# Side-chain changes at the interface of a minibinder with cytochrome c5

The target is cytochrome c5, with the sequence: AASAGGGARSADDIIAKHCNACHGAGVLGAPKIGDTAAWKERADHQGGLDGILAKAISGINAMPPKGTCADCSDDELREAIQKMSGL

The starting minibinder has the sequence: QRFRLKNEVQRHQVRTVLTSIRWIVRREGSISERALDEFVSALDSILSDYNKRVFLRRVDEIERQ

Folding the sequences together gives this model.
């Protein structure tokens, strides 16, 4: 059937398609999904959730810009990061 | 050579990993064996023998650019 609701892309969909390959396994030091302590350490170095978001948008280390989700909005990326991090 | 993937999620996961590798190579000139092993391990559920050969060929191509 067609999409039940249609509408905004969910954080779960974004994570599955664009984030989980690296953040699920912690590739090259990527903070793992659910590892709030690792995300908090990253936040401390990058200026909180806003700083993490800024680096995700620009790309940092092995993470390409927006995790390759070129059409993700800032709010969609923020929600995905919050869901992965627990912050 | 094309990947033989089951769904759109797998396609995005492979694309993201290859883009990450390209990002690394463009800045550092190459990707270390340790880093490559981590990416391959992260895609273990996707990289059958066939897909792994395609994947590694793509990585070689990235490093040669």
């Amino acid at each position: 059937a067609a999409s039940a609701g249609g509408g905004a892309r969910s954080a779960d969909d974004i994570i599955a398609k664009h984030c989980n390959a690296c953040h699920g396994a912690g590739v090259l030091g990527a903070p793992k999904i659910g590892d709030t302590a690792a995300w908090k350490e990253r936040a401390d170095h990058q200026g909180g959730l806003d700083g993490i978001l800024a680096k995700a948008i620009s790309g940092i280390n092995a993470m390409p810009p927006k995790g390759t989700c070129a059409d993700c909005s800032d709010d969609e990326l923020r929600e995905a990061i919050q869901k992965m991090s627990g912050l | 050579q094309r990947f033989r993937l089951k769904n759109e999620v797998q396609r995005h996961q492979v694309r993201t990993v290859l883009t990450s590798i390209r990002w690394i190579v463009r800045r550092e000139g190459s990707i270390s064996e340790r880093a490559l092993d981590e990416f391959v391990s992260a895609l273990d559920s996707i990289l059958s023998d066939y897909n792994k050969r395609v994947f590694l060929r793509r990585v070689d191509e990235i490093e040669r650019q």

All structures and effects on binding described here are computed rather than measured, and should be read as presumably reasonable guesses.

## The second helix and the target loop at Val27 and Leu28

The first mutant changes binder Ala35 to Leu and is predicted to impair binding relative to the starting design, which serves as the reference until a mutant improves on it. Ala35, in the binder's second helix, rests against target Leu28. The mutant cannot be placed reliably on the target, so its contacts are unknown, but leucine may be too bulky for a spot that suits a methyl group.

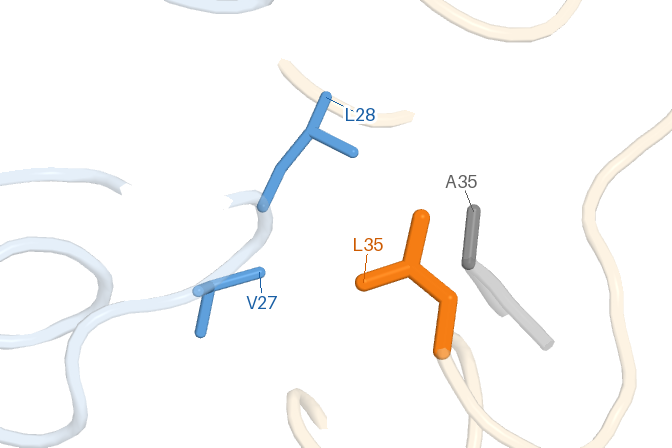
Binder Ala35 to Leu beside target Val27 and Leu28, with the old side chain in gray, the new one in orange and target residues in blue. Each close-up shows one of several predicted models, with close polar atoms joined by dashes; the text follows the consensus of the predictions, so the two can differ.

Changing binder Phe39 to Arg is expected to reduce affinity greatly. The phenylalanine ring lies against target Val27 and Leu28, whereas arginine yields no dependable bound arrangement. A likely reason is that a charged group makes a poor partner for these two nonpolar side chains. Phe39 stays.

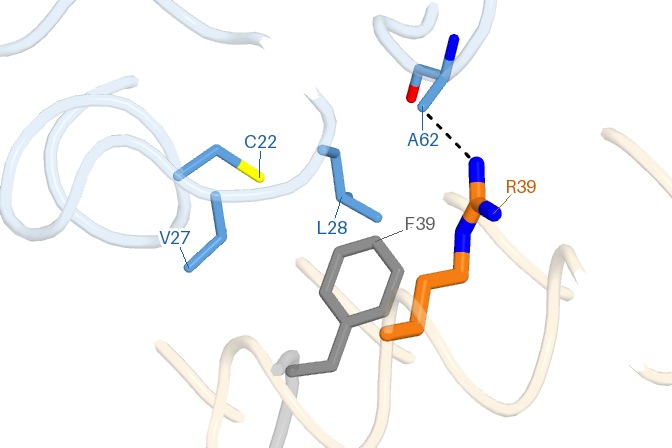
Binder Phe39 to Arg, with target Cys22, Val27, Leu28 and Ala62.

## The first helix and the target surface around Lys17

With binder Gln13 changed to Ser, predicted binding is about the same. Gln13, in the first helix, forms a hydrogen bond to the backbone of target Ala16 and contacts Ala21. The shorter serine only grazes these residues and Lys17, and binder Val9 loses its contact with target Lys17. The glutamine's interactions thus seem dispensable here, although the change is not adopted.

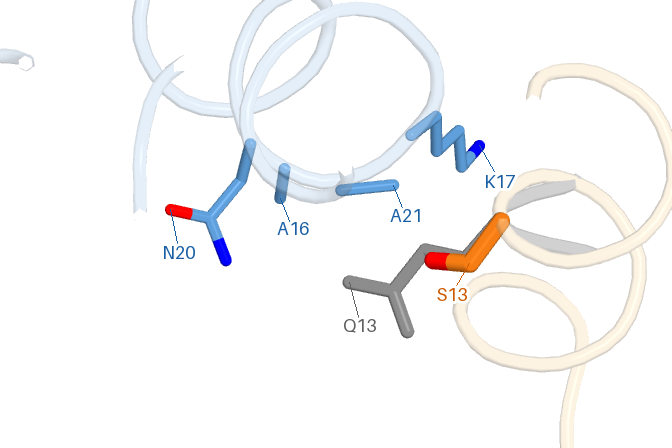
Binder Gln13 to Ser, with target Ala16, Lys17, Asn20 and Ala21.

Combining binder Gln13 to Glu with Val17 to Phe is computed to be unfavorable. In the reference, Val17 has only marginal contact with target Ala21, and for the mutant the bound position is uncertain. Glutamate cannot donate a hydrogen bond to the target backbone as glutamine can, and phenylalanine may crowd the interface, but their effects cannot be separated. Neither is kept.

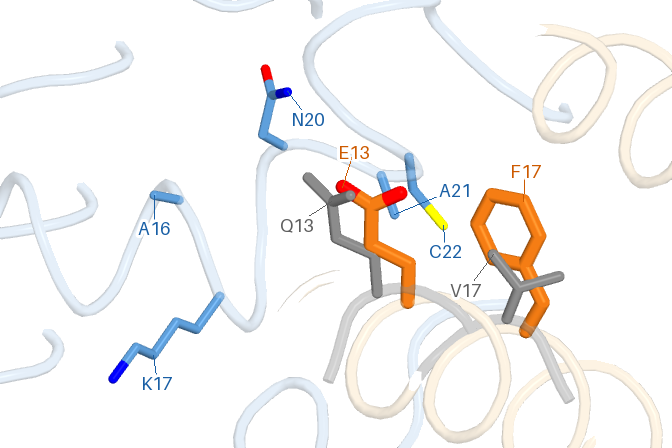
Binder Gln13 to Glu and Val17 to Phe, with target Ala16, Lys17, Asn20, Ala21 and Cys22.

The change of binder Thr16 to Val is predicted to improve binding. Threonine touches target Thr68 and forms a hydrogen bond with it. Valine, similar in shape but with a methyl in place of the hydroxyl, gives up that bond and fits against both His18 and Thr68 of the target. Nonpolar contact appears to be worth more here than the hydrogen bond, and this mutant becomes the reference.

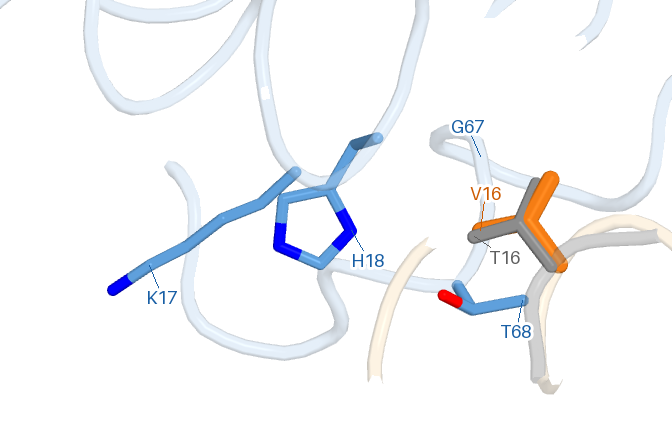
Binder Thr16 to Val, with target Lys17, His18, Gly67 and Thr68.

One helical turn away, changing binder His12 to Trp is expected to enhance affinity. Both rings lie against target Lys17 and His18, so no new partner explains the gain. The larger indole plausibly covers more of the lysine's aliphatic stem and the neighboring histidine. Trp12 joins Val16 in the reference.

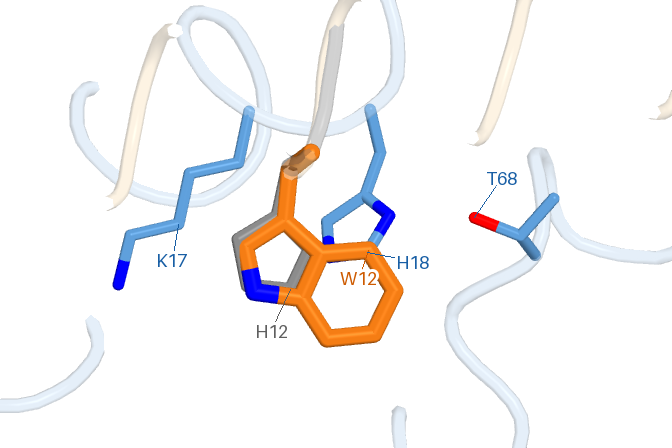
Binder His12 to Trp, with target Lys17, His18 and Thr68.

## Contacts across both helices

Predicted binding is much weaker when binder Gln13 and Ala35 are both changed to Met. Met13 still meets target Ala21 but cannot form the hydrogen bond to Ala16, Met35 still meets target Leu28, and binder Val9 parts from target Lys17. Ser13 tolerates similar losses, so bulk at position 35 is a reasonable suspect, as the Leu35 mutant also suggests. The pair leaves this unproven and is discarded.

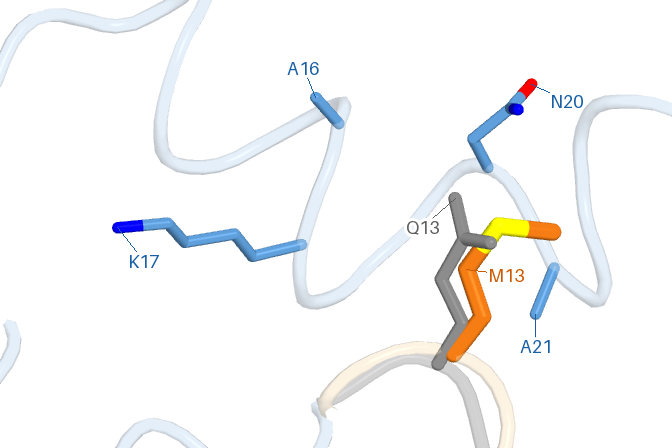
Binder Gln13 to Met, with target Ala16, Lys17, Asn20 and Ala21.

Changing binder Arg15 to Glu is computed to be essentially neutral. The arginine, in the first helix, has no persistent contact with the target, and glutamate merely brushes target Thr68. The position seems too peripheral for a charge reversal to matter, and the reference retains Arg15.

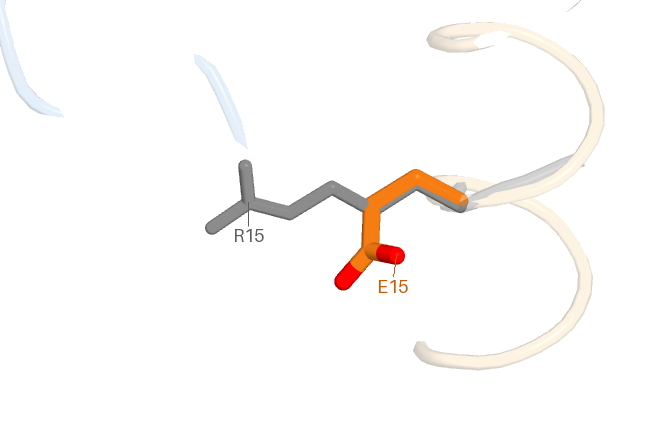
Binder Arg15 to Glu, with no target residue near enough to be drawn.

Together, binder Glu38 to Arg and Leu43 to Thr are predicted to impair binding severely. Glu38 lies against target Leu28 and forms a hydrogen bond to its backbone, whereas arginine only skims Val27. Thr43 loses the faint contact that leucine has with target Ala21. Although binder Trp23 picks up a contact with target Gly59, the second helix probably loses part of its hold on the target, and threonine may also support that helix less well. Both changes are dropped.

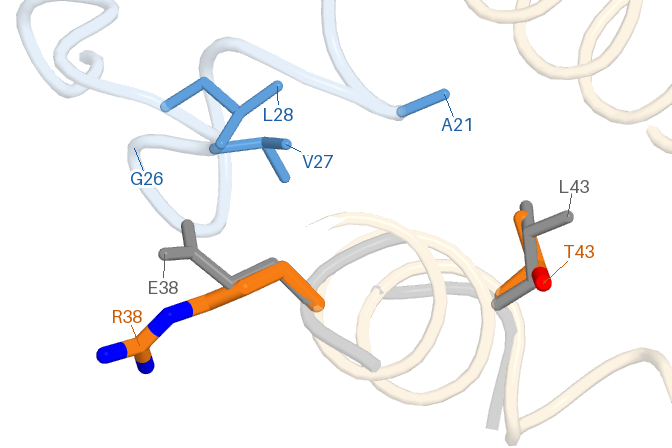
Binder Glu38 to Arg and Leu43 to Thr, with target Ala21, Gly26, Val27 and Leu28.

The mutant that changes binder Val16 to Lys and Phe39 to His is expected to have far lower affinity. No trustworthy complex emerges to show what replaces the contacts of valine with target His18 and Thr68, or of phenylalanine with Val27 and Leu28. Each change puts a more polar group at a site of nonpolar contact, so either could be responsible. The reference stands.

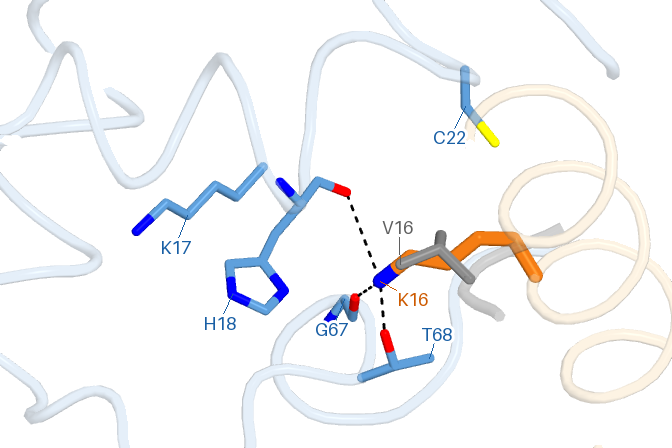
Binder Val16 to Lys, with target Lys17, His18, Cys22, Gly67 and Thr68.

## Along the first helix, between target Lys17 and the Asn61 loop

Changing binder Glu8 to Gln along with Arg27 to Leu is computed to be strongly unfavorable. At one end of the first helix, Gln8 loses the salt bridge to target Lys17. At the other, Leu27 scarcely reaches target Asn61, whose backbone forms a hydrogen bond with the arginine. Binder Val9 also leaves target Ala16 and Lys17, and binder Gln13 loses its hydrogen bond. Added contacts of binder Ser20 with target Pro64 and binder Trp23 with target Gly59 apparently do not compensate, and the pair is rejected.

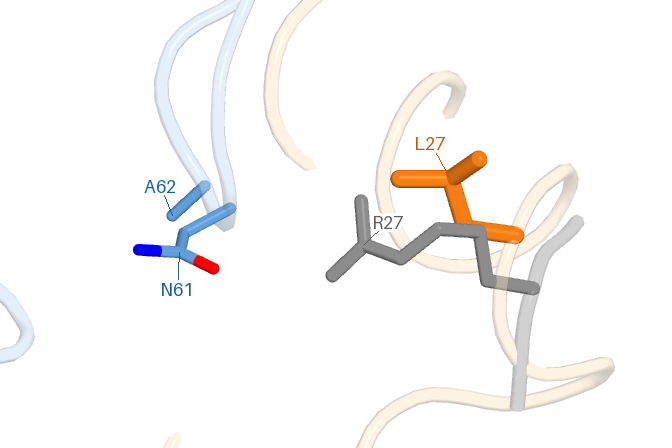
Binder Arg27 to Leu, with target Asn61 and Ala62.

With binder Thr19 changed to Ala and Asp44 to Ser, predicted binding is stronger. Thr19 contacts target Pro64 and Thr68, while alanine keeps only Pro64. Position 44, in the second helix, has no lasting target contact in either form. Binder Trp23 gains contact with target Gly59, but does so in unfavorable mutants too, so the contacts offer no clear explanation. Alanine may stabilize the helix or allow a closer approach, though neither change can be credited alone. Both enter the reference.

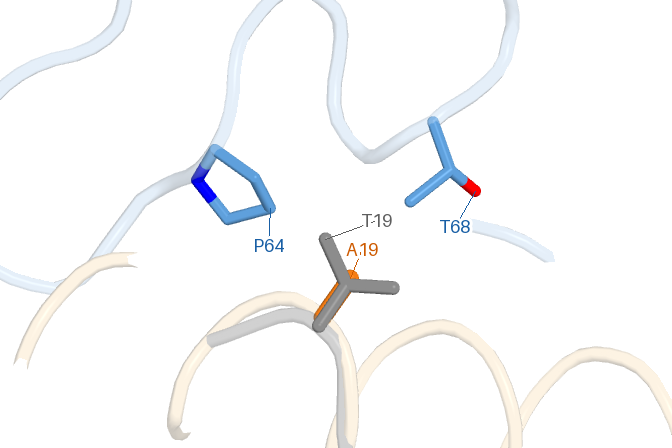
Binder Thr19 to Ala, with target Pro64 and Thr68.

Changing binder Trp12 back to His is predicted to impair binding. Target Lys17 and His18 again remain the partners of either ring. This agrees with the forward change and supports the inference that the broader aromatic surface matters. Trp12 is retained.

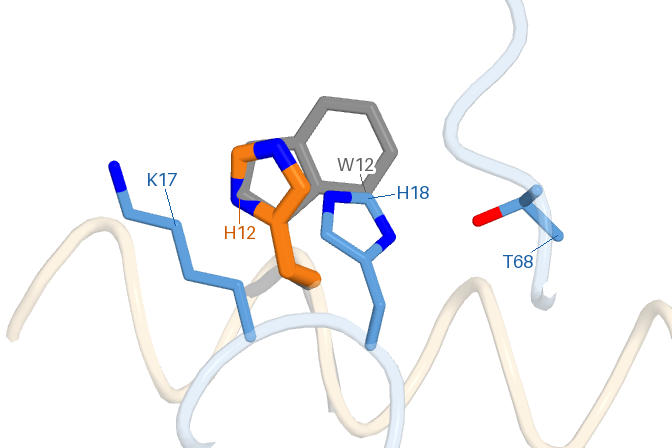
Binder Trp12 to His, with target Lys17, His18 and Thr68.

Pairing binder Glu8 to His with Arg27 to Leu is expected to reduce affinity sharply. The salt bridge to target Lys17 and the hydrogen bond to target Asn61 both give way to glancing contacts. Between them, binder Val9 loses target Lys17, binder Gln13 its bond to target Ala16, and binder Ala19 its contact with target Pro64. The helix seems to loosen when both ends lose their polar links, although the share of each remains unknown. Neither change is carried forward.

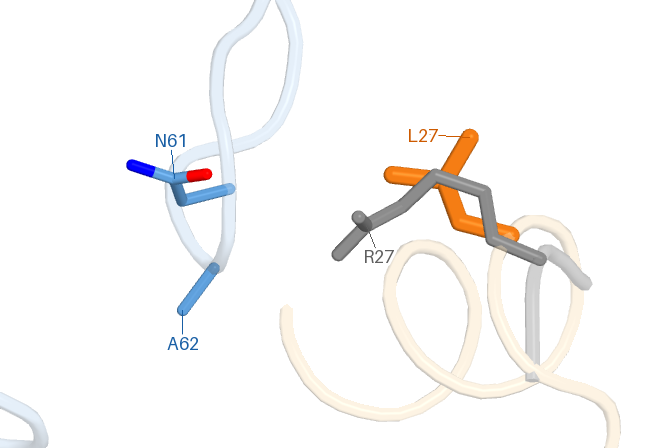
Binder Arg27 to Leu, shown beside target Asn61 and Ala62.

When binder Val9 is changed to Asp, predicted binding is much weaker. Valine sits against target Ala16 and Lys17, whereas aspartate places its negative charge near target Asp13, and the hydrogen bond from binder Gln13 to target Ala16 disappears. Repulsion probably compounds the loss of nonpolar contact, and Val9 stays.

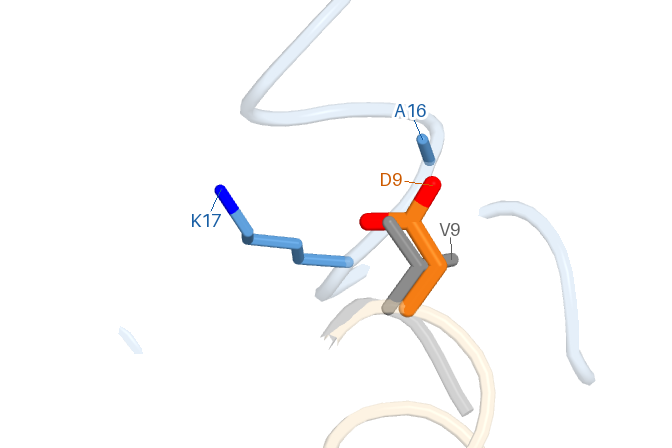
Binder Val9 to Asp, with target Ala16 and Lys17.

The change of binder Glu8 to Asp leaves expected affinity about the same. The shorter side chain no longer lies along target Lys17 but preserves the salt bridge, which suggests that charge matters more than length here. The reference keeps Glu8.

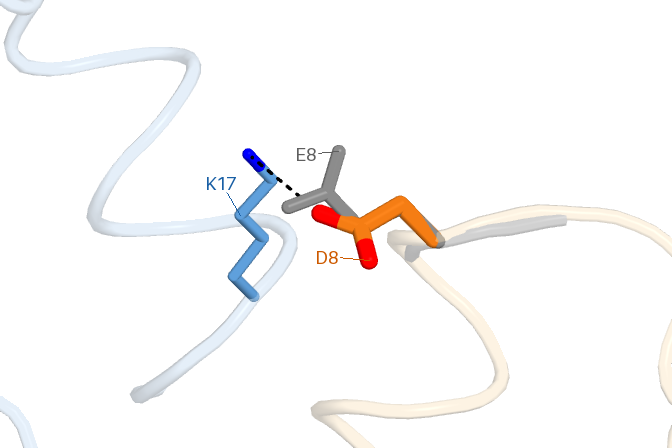
Binder Glu8 to Asp, with target Lys17.

## The interface as a whole

The best design carries His12 to Trp, Thr16 to Val, Thr19 to Ala and Asp44 to Ser. Its interface is modelled with confidence, and its predicted binding is far stronger than that of the starting design.

Its sequence is: QRFRLKNEVQRWQVRVVLASIRWIVRREGSISERALDEFVSALSSILSDYNKRVFLRRVDEIERQ

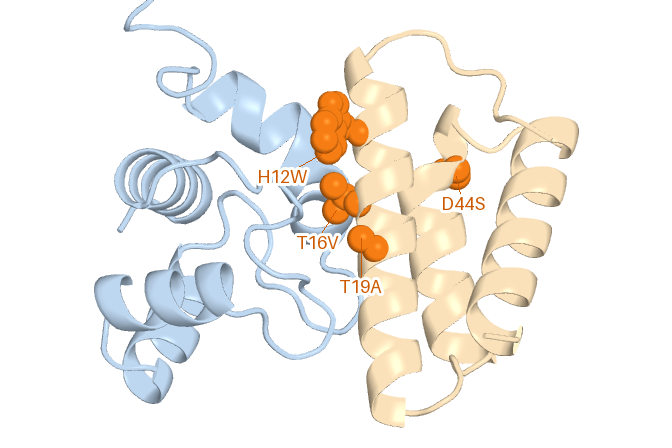
The final complex, with the target in pale blue, the binder in pale orange and side chains that differ from the start as orange spheres.

The predictions favor a first helix with a largely nonpolar face and a polar link at each end. An acidic residue at binder position 8 pairs with target Lys17, and valine at 9 meets target Ala16 and Lys17. A large aromatic ring at 12 covers target Lys17 and His18, while a compact nonpolar residue at 16 fits against target His18 and Thr68. Alanine at 19 is favored, at least together with serine at 44. The target loop from Gly59 to Pro65 also receives binder Ser20, Trp23 and Ile24, which are never varied, and Arg27, which bonds to the backbone of target Asn61.

On the second helix, the predictions favor a small residue at 35 and a nonpolar ring at 39 against the target's Val27 and Leu28 patch, with binder Glu38 reaching its backbone. They argue against a negative charge at binder position 9, leucine's bulk at 35, arginine at 39, and the joint loss of the polar links at 8 and 27. Serine at 13 and a charge reversal at 15 appear to be tolerated.